# An antibody Fv against ribosomal protein uL29

Target, large ribosomal subunit protein uL29 from Candidatus Phytoplasma phoenicium: MKIKEMRQMNQEELNNKIFEFKKRMFTIKLEIDLAKTKNTSLVSKMKKNIARLNTVIREKNFLLTKNINVSNSKKDNN

Starting Fv: VH: EVQLQQSGAELVKPGASVKLSCTSSGFTFTNYMIQWVKQRPEEGLEWIGRIVPAKGETKYDPKFQGKATITVDTSSNTAYLQLNSLTSEDTALYYCTRLEVPDDDLFVYWGQGTLVTVSA VL: DIQMTQSPASLSASVGETVTITCRASGNIDYELSWFQQKQGKSPQLLVYSARFLADGVPSRFSGSGSGTQYSLKINSLQPEDFGTYYCQHFYSGPWTFGGGTKLEIK

Folding the sequences together gives this model.
Amino acid sequence: MKIKEMRQMNQEELNNKIFEFKKRMFTIKLEIDLAKTKNTSLVSKMKKNIARLNTVIREKNFLLTKNINVSNSKKDNN
Amino acid sequence: EVQLQQSGAELVKPGASVKLSCTSSGFTFTNYMIQWVKQRPEEGLEWIGRIVPAKGETKYDPKFQGKATITVDTSSNTAYLQLNSLTSEDTALYYCTRLEVPDDDLFVYWGQGTLVTVSA
Amino acid sequence: DIQMTQSPASLSASVGETVTITCRASGNIDYELSWFQQKQGKSPQLLVYSARFLADGVPSRFSGSGSGTQYSLKINSLQPEDFGTYYCQHFYSGPWTFGGGTKLEIK
Repeated sequence: MKIKEMRQMNQEELNNKIFEFKKRMFTIKLEIDLAKTKNTSLVSKMKKNIARLNTVIREKNFLLTKNINVSNSKKDNN
Repeated sequence: EVQLQQSGAELVKPGASVKLSCTSSGFTFTNYMIQWVKQRPEEGLEWIGRIVPAKGETKYDPKFQGKATITVDTSSNTAYLQLNSLTSEDTALYYCTRLEVPDDDLFVYWGQGTLVTVSA
Repeated sequence: DIQMTQSPASLSASVGETVTITCRASGNIDYELSWFQQKQGKSPQLLVYSARFLADGVPSRFSGSGSGTQYSLKINSLQPEDFGTYYCQHFYSGPWTFGGGTKLEIK
């Protein structure tokens, strides 16, 4: 999943995607233990997706915090 | 429908050994692992170890190394737990479980448990 | 090795109430945690895996949450059939240890 697609998601969608990738990482690790798959790079791909999602979440939280602070400033001045 | 049938209750003397069995039926997946779990009366669950039949690989909690040996006979779909040098602390209900991961879902099936009573 | 501390050890609640059971790991387990229910005289059954995903056939009044070292099982609107003992288990590394259990008594 590309970071551009992630930026179009809301906070709830982004959090749900993180949990889906965490589930996928958990089941992939078990599949490797079970000898069901040999592809260890799948875990690395899931880690990268989670890192990108967390980056987007932090960006949105920072912008939301700024908007709340600006709104509160206007309220106080009015 | 996956079912795990465990061997019957055991009454054994201290110092002896016992070998418990767990036979799987009704499964369609060949990649799985078997865990063994101990439950003493009025105590919680303790993880003993697991075996991955496809690799022949076992792993144990350090507390059970030397006490427990886990094996599997894939031709009969039967896993075994051997307990050595039995003491009263080994008196417990012993469960086997079968873990499968079809289509990124986790399934965990439990046997009915085998009671081992160690009595002088 | 990672140890699991489960709380409370026992819990008494009425039908219709909401309860929360907590497991704390001695180190990060990165959502690799399952919850099991054991009714008296029965084998345990899987409720939740990967911290928050319901096993097949588990009612939606059950939910899992948490991250890192702290995880919770929440039961909304308790039913009489929810009576029993609840265990967490991690699958992260080393021995796959269980929490000590929480005995849930209805009433």

The site ran along a helical stretch of the target from Phe19 to Leu34 and into the loop at Ala35 and Lys36. VL mainly faced the Phe19 end and VH the loop end. Binder residues are labelled VH or VL and numbered sequentially along each chain, and unlabelled residues belong to the target. All structures and binding outcomes were computed, and none was measured.

Each variant was compared with the baseline, the best design up to that point. Substitutions came in groups, so individual explanations are inferences.

## VL along the helix

The first variant was VL Glu32Leu + Phe53Tyr. The glutamate had packed against Phe26 and formed a salt bridge with Lys29, while the phenylalanine lay against Phe19 and Lys23. The pair was predicted to be severely damaging. No reliable pose emerged, perhaps because leucine could not pair with the lysine.

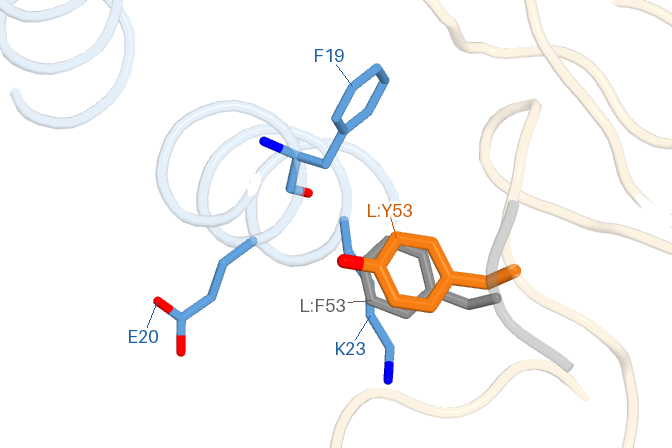
VL Phe53Tyr beside Phe19, Glu20 and Lys23, with the old side chain gray, the new one orange and target residues blue. Dashes in these pictures mark polar contacts in a single prediction; the text goes by what most predictions agree on, which may be fewer bonds.

VL Asp30Trp + Tyr92Glu replaced an aspartate paired with Lys22 and a tyrosine that grazed Lys29. This variant was a poorer predicted binder. In a shifted pose, the tryptophan reached Met25 and Lys47 and the glutamate paired with Lys29. These gains apparently did not offset losing the Lys22 salt bridge and the VL Tyr31 contact with Phe19.

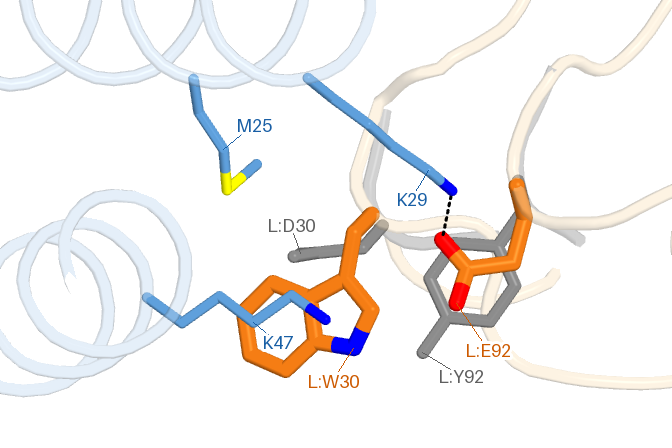
VL Asp30Trp + Tyr92Glu with Met25, Lys29 and Lys47, the old binder laid onto the new pose.

## CDR-H3 across the helix

In VH Val101Pro + Asp103Gly, the valine had contacted Thr27, Leu30, Glu31 and Leu34, and its backbone had hydrogen-bonded to Lys36. The aspartate had only brushed Lys36. The calculation disfavored the change. The glycine backbone bonded to Thr27, but proline lost Glu31 and Lys36, and hydrogen bonds to the Ile32 and Leu34 backbone disappeared. Altered backbone flexibility may have reshaped the loop.

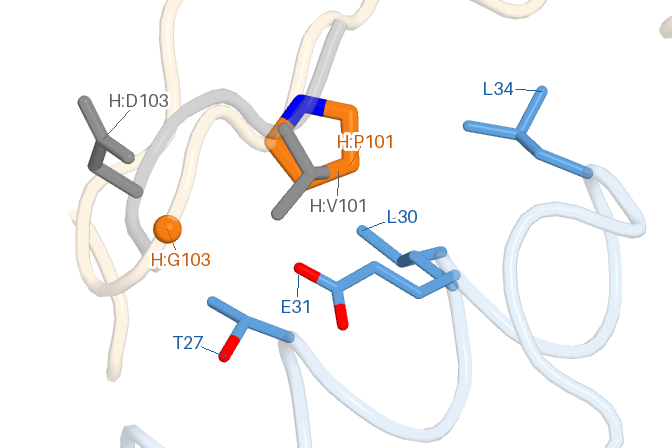
VH Val101Pro + Asp103Gly with Thr27, Leu30, Glu31 and Leu34.

VH Asp105Ile + Leu106Arg changed a salt-bridge partner of Lys23 and a leucine resting on Phe26. It was predicted to impair binding greatly and gave no dependable pose. Arginine may have been unsuitable because it brought positive charge to a hydrophobic patch flanked by lysines.

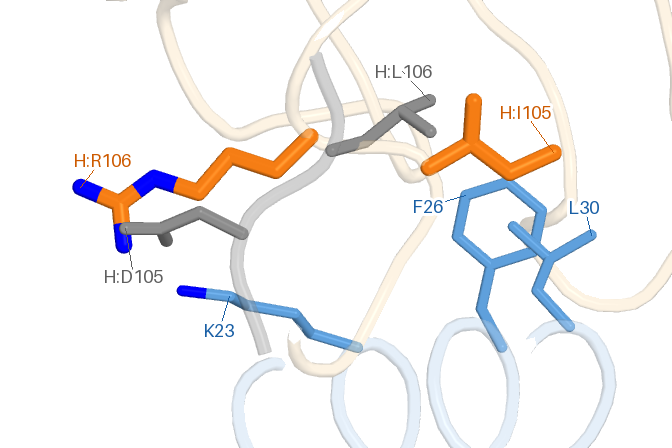
VH Asp105Ile + Leu106Arg with Lys23, Phe26 and Leu30, the variant laid onto the earlier pose.

## Around Phe19, Lys22 and Phe26

Next came VL Tyr31Gln + Arg52Val. Both original residues had packed against Phe19, and the tyrosine also against Lys22. The result was a much poorer predicted binder whose placement was uncertain. Removing an aromatic ring and a long side chain probably left Phe19 poorly covered.

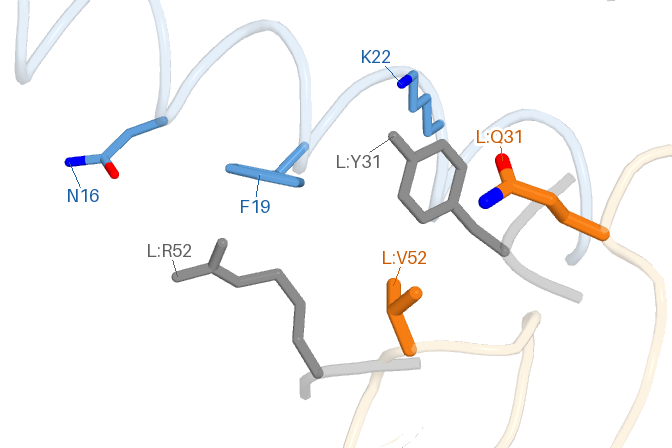
VL Tyr31Gln + Arg52Val near Asn16, Phe19 and Lys22.

VH Val52Thr + VL Tyr31Phe altered a valine against Leu34 and the same tyrosine against Phe19 and Lys22. The combination was predicted to be advantageous and became the baseline. Both new residues kept those contacts, and VH Arg50 gained a salt bridge with Asp33. Threonine may have offered that pair a more polar neighbour, while phenylalanine preserved the ring packing, but their contributions could not be separated.

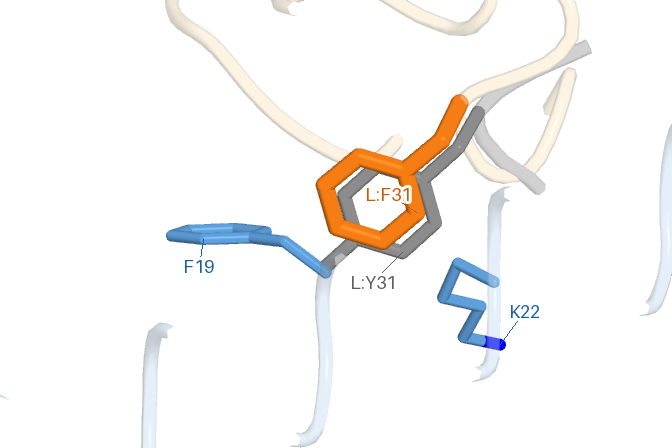
VL Tyr31Phe against Phe19 and Lys22.

VH Leu106Ile + VL Arg52Leu + VL Phe91Arg involved the leucine and phenylalanine on Phe26 and the arginine on Phe19. The calculation strongly disfavored it and could not settle on a pose. Trading an aromatic ring for a positive charge beside Phe26 was a plausible cause.

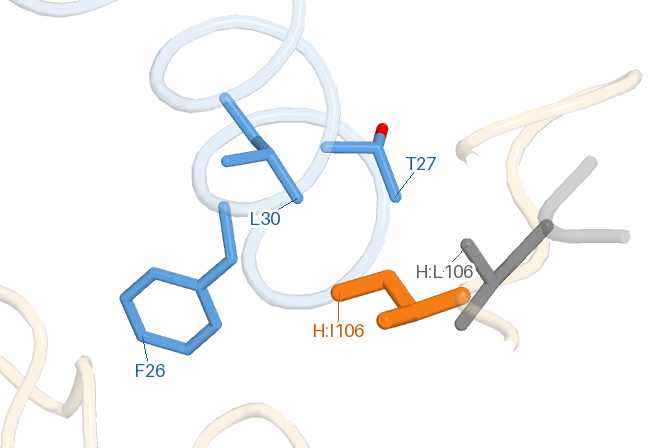
VH Leu106Ile near Phe26, Thr27 and Leu30.

In VL Asp30Glu + Ser50Gly, the aspartate had paired with Lys22 and the serine had sat against Lys23 and Phe26. Predicted binding was heavily impaired. The pose moved: glutamate paired with Lys47 instead, glycine scarcely reached Phe26, and VL Phe31 left Phe19 and Lys22. Keeping the negative charge was evidently not enough to hold the arrangement.

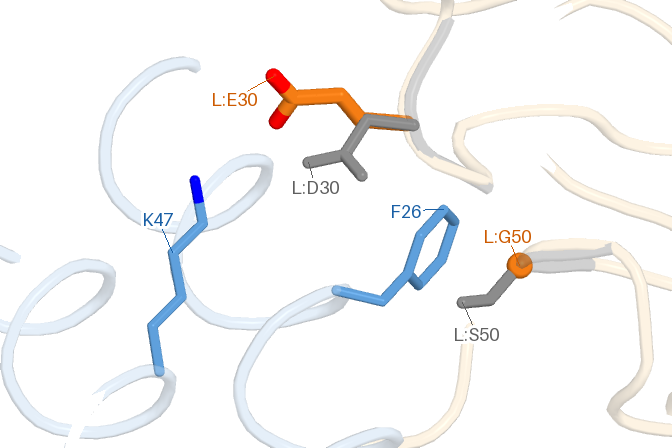
VL Asp30Glu + Ser50Gly with Phe26 and Lys47, the old binder laid onto the new pose.

## The Lys36 loop and the helix face

VH Phe29Arg + Tyr32Glu changed a phenylalanine with no stable target contact and a tyrosine that skimmed Leu34. It was predicted to be highly damaging. Neither new residue gained a contact, so the direct interactions explained little. Losing the aromatic rings may have unsettled CDR-H1, and arginine was a poor electrostatic match for nearby Lys36.

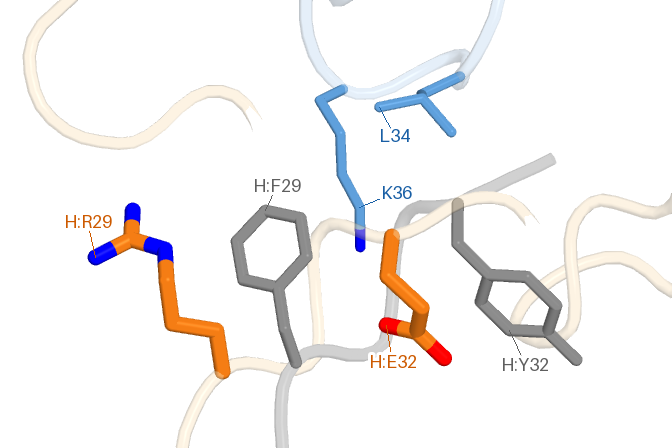
VH Phe29Arg + Tyr32Glu near Leu34 and Lys36.

VH Thr52Asp + VL Asp30Val + VL Ser50Leu replaced, respectively, contacts with Leu34, with Lys22, and with Lys23 and Phe26. This was a far poorer predicted binder, with no trustworthy pose. It placed a charge by hydrophobic Leu34, removed the partner of Lys22 and added bulk against the helix, any of which could have mattered.

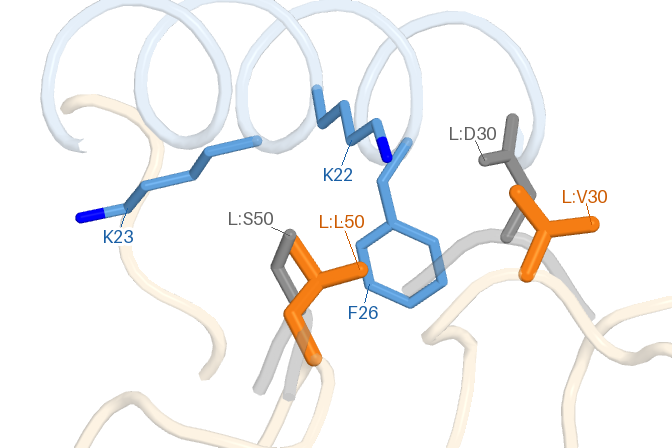
VL Asp30Val + Ser50Leu near Lys22, Lys23 and Phe26.

VL Phe31Tyr + Glu32Asp + Tyr92Thr changed the ring on Phe19 and Lys22, the glutamate on Phe26 and Lys29, and the tyrosine at the edge of Lys29. The set was predicted to impair binding. The restored tyrosine kept the ring's contacts, and aspartate retained the salt bridge but no longer packed against Lys29. Threonine made no lasting contact, so looser packing around that lysine may have contributed.

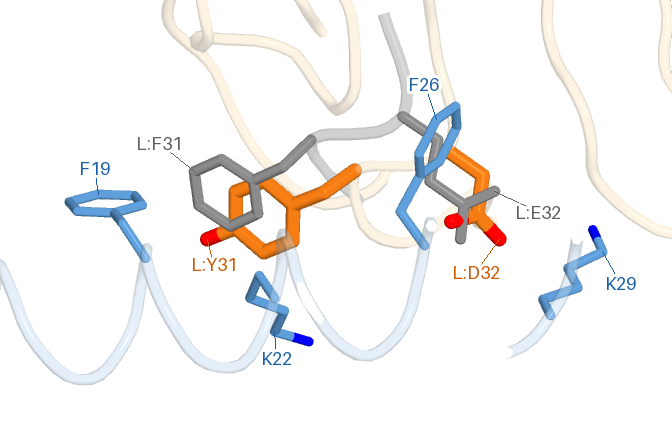
VL Phe31Tyr + Glu32Asp with Phe19, Lys22, Phe26 and Lys29.

In VH Phe29Tyr + VL Phe91Asp + VL Tyr92Arg, the VH residue had made no regular contact, while the VL rings had packed on Phe26 and grazed Lys29, respectively. The variant was strongly disfavored by the calculation. The new tyrosine hydrogen-bonded to Lys36, but aspartate hardly touched Phe26, arginine sat near like-charged Lys29, and VL Trp96 lost Leu30. Weaker central packing and repulsion probably outweighed the gain.

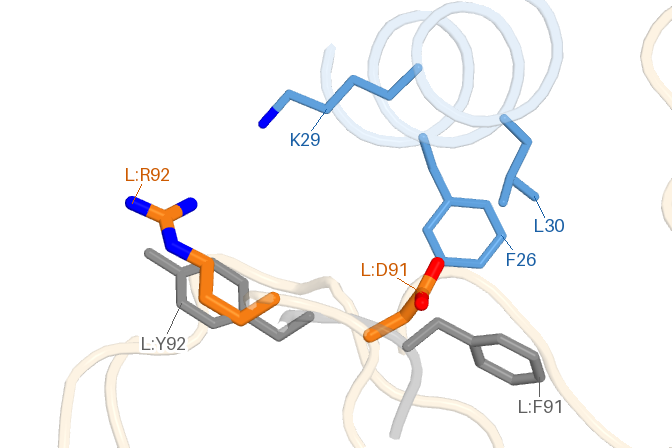
VL Phe91Asp + Tyr92Arg with Phe26, Lys29 and Leu30.

VH Lys55Tyr + VL Phe53Ser acted at opposite ends of the site. The lysine had bonded to the Ile32 backbone and touched Ala35, and the phenylalanine had covered Phe19 and Lys23. The predicted damage was large. Tyrosine kept only Ala35, and serine hydrogen-bonded to Lys23 but lost Phe19. The lysine's positive charge had probably suited the exposed carbonyls at the helix end.

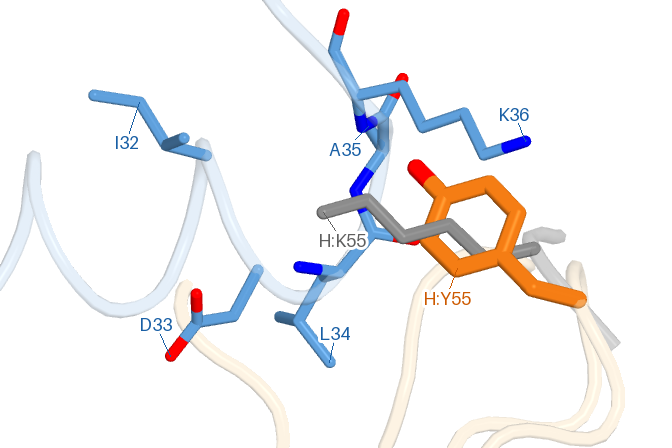
VH Lys55Tyr beside Ile32, Asp33, Leu34, Ala35 and Lys36.

VH Asn31Tyr + Val108Ile replaced an asparagine that bonded to the Leu34 backbone and touched Lys36, along with a valine lacking steady target contact. It was predicted to improve binding and was carried forward. Tyrosine gave up the hydrogen bond but packed against Ala35 and Lys36, which may have suited the loop better. Isoleucine remained out of contact, though an indirect effect was possible.

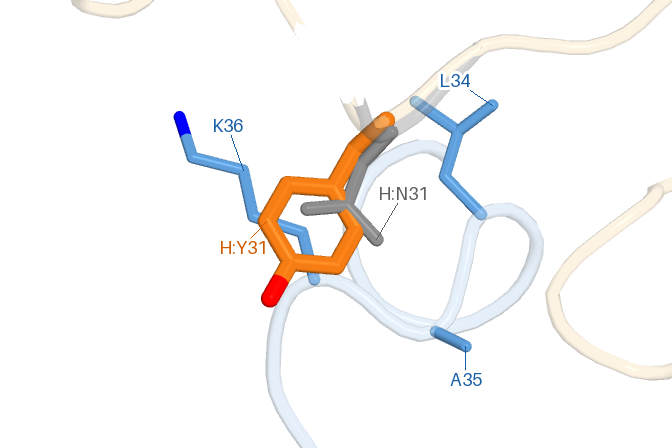
VH Asn31Tyr with Leu34, Ala35 and Lys36.

## CDR-H3 and its neighbours

Another variant was VH Phe29Asp + Asp104Tyr + Asp105Asn. In this baseline the phenylalanine lay against Lys36. VH Asp104 paired with Arg24 but sat near like-charged Glu31, and VH Asp105 paired with Lys23. The variant was a better predicted binder and became the baseline. The new aspartate formed a salt bridge with Lys36, tyrosine packed against Arg24 and Ile28, and asparagine only brushed Lys23 and Thr27. The new pairing, added packing and relief of repulsion apparently outweighed the lost salt bridges and the loss of VH Val101 contacts with Leu34 and Lys36.

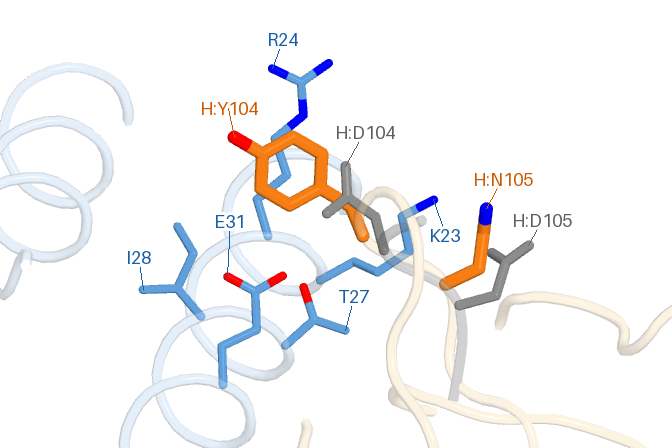
VH Asp104Tyr + Asp105Asn with Lys23, Arg24, Thr27, Ile28 and Glu31.

VH Leu106Tyr + VL Arg52Lys changed the leucine on Phe26 and the arginine on Phe19. The calculation disfavored it by a wide margin. Both contacts survived, tyrosine also reached Leu30, and VH Val101 regained Leu34 and Lys36, so the contacts did not explain the result.

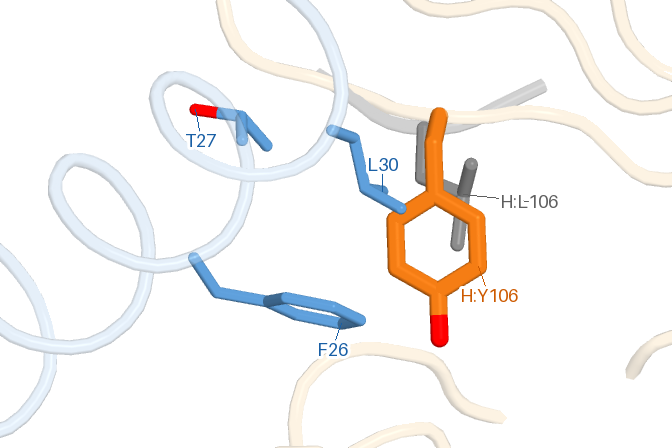
VH Leu106Tyr with Phe26, Thr27 and Leu30.

In VL Glu32Gln + Ser50Ile, the glutamate had touched Phe26 and paired with Lys29, and the serine had rested on Lys23. The pair was predicted to be damaging. Glutamine kept Phe26 but lost the salt bridge. Isoleucine touched Lys23 and Phe26, while VH Leu106 lost Phe26 and VH Arg50 lost Asp33. Both the missing charge and crowding may have contributed.

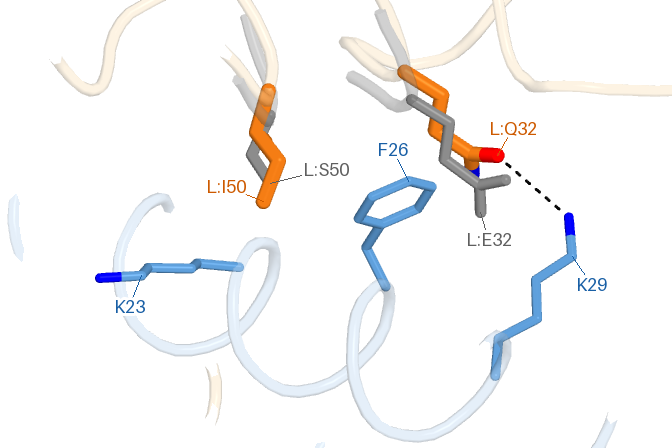
VL Glu32Gln + Ser50Ile with Lys23, Phe26 and Lys29.

## The interface as a whole

The best design carried VH Phe29Asp + Asn31Tyr + Val52Thr + Asp104Tyr + Asp105Asn + Val108Ile, together with VL Tyr31Phe. It was a far better predicted binder than the starting Fv, and its interface was modelled with confidence.

Its sequence: VH: EVQLQQSGAELVKPGASVKLSCTSSGFTDTYYMIQWVKQRPEEGLEWIGRITPAKGETKYDPKFQGKATITVDTSSNTAYLQLNSLTSEDTALYYCTRLEVPDYNLFIYWGQGTLVTVSA VL: DIQMTQSPASLSASVGETVTITCRASGNIDFELSWFQQKQGKSPQLLVYSARFLADGVPSRFSGSGSGTQYSLKINSLQPEDFGTYYCQHFYSGPWTFGGGTKLEIK

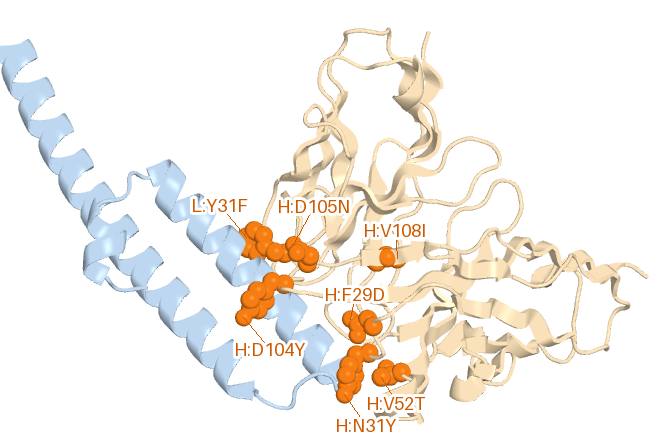
The whole final complex, with the target pale blue, the binder pale orange and side chains that differ from the start as orange spheres.

The predictions favored close packing over the target's hydrophobic residues: VL Phe31, Arg52 and Phe53 on Phe19, VH Leu106 and VL Phe91 on Phe26, VH Val101 and VL Trp96 on Leu30, and uncharged VH Met33 and Thr52 on Leu34. Tyrosines suited VH 31, against Ala35 and Lys36, and VH 104, against Arg24 and Ile28.

Around that surface, they favored acidic partners for Lys22, Lys29 and Lys36, supplied by VL Asp30, VL Glu32 and VH Asp29. At the helix end they favored basic side chains, with VH Arg50 pairing with Asp33 and VH Lys55 bonding to the backbone. Salt bridges to Lys23 and Arg24 were dispensable.

Although no substitution was tested alone, the predictions argued against charged replacements at VH 106 or VL 91, stripping cover from Phe19, and resizing VL Ser50. Even conservative changes at VL Asp30, VL Glu32, VL Arg52 and VH Leu106 appeared only in disfavored variants, so those residues are best kept until tested individually.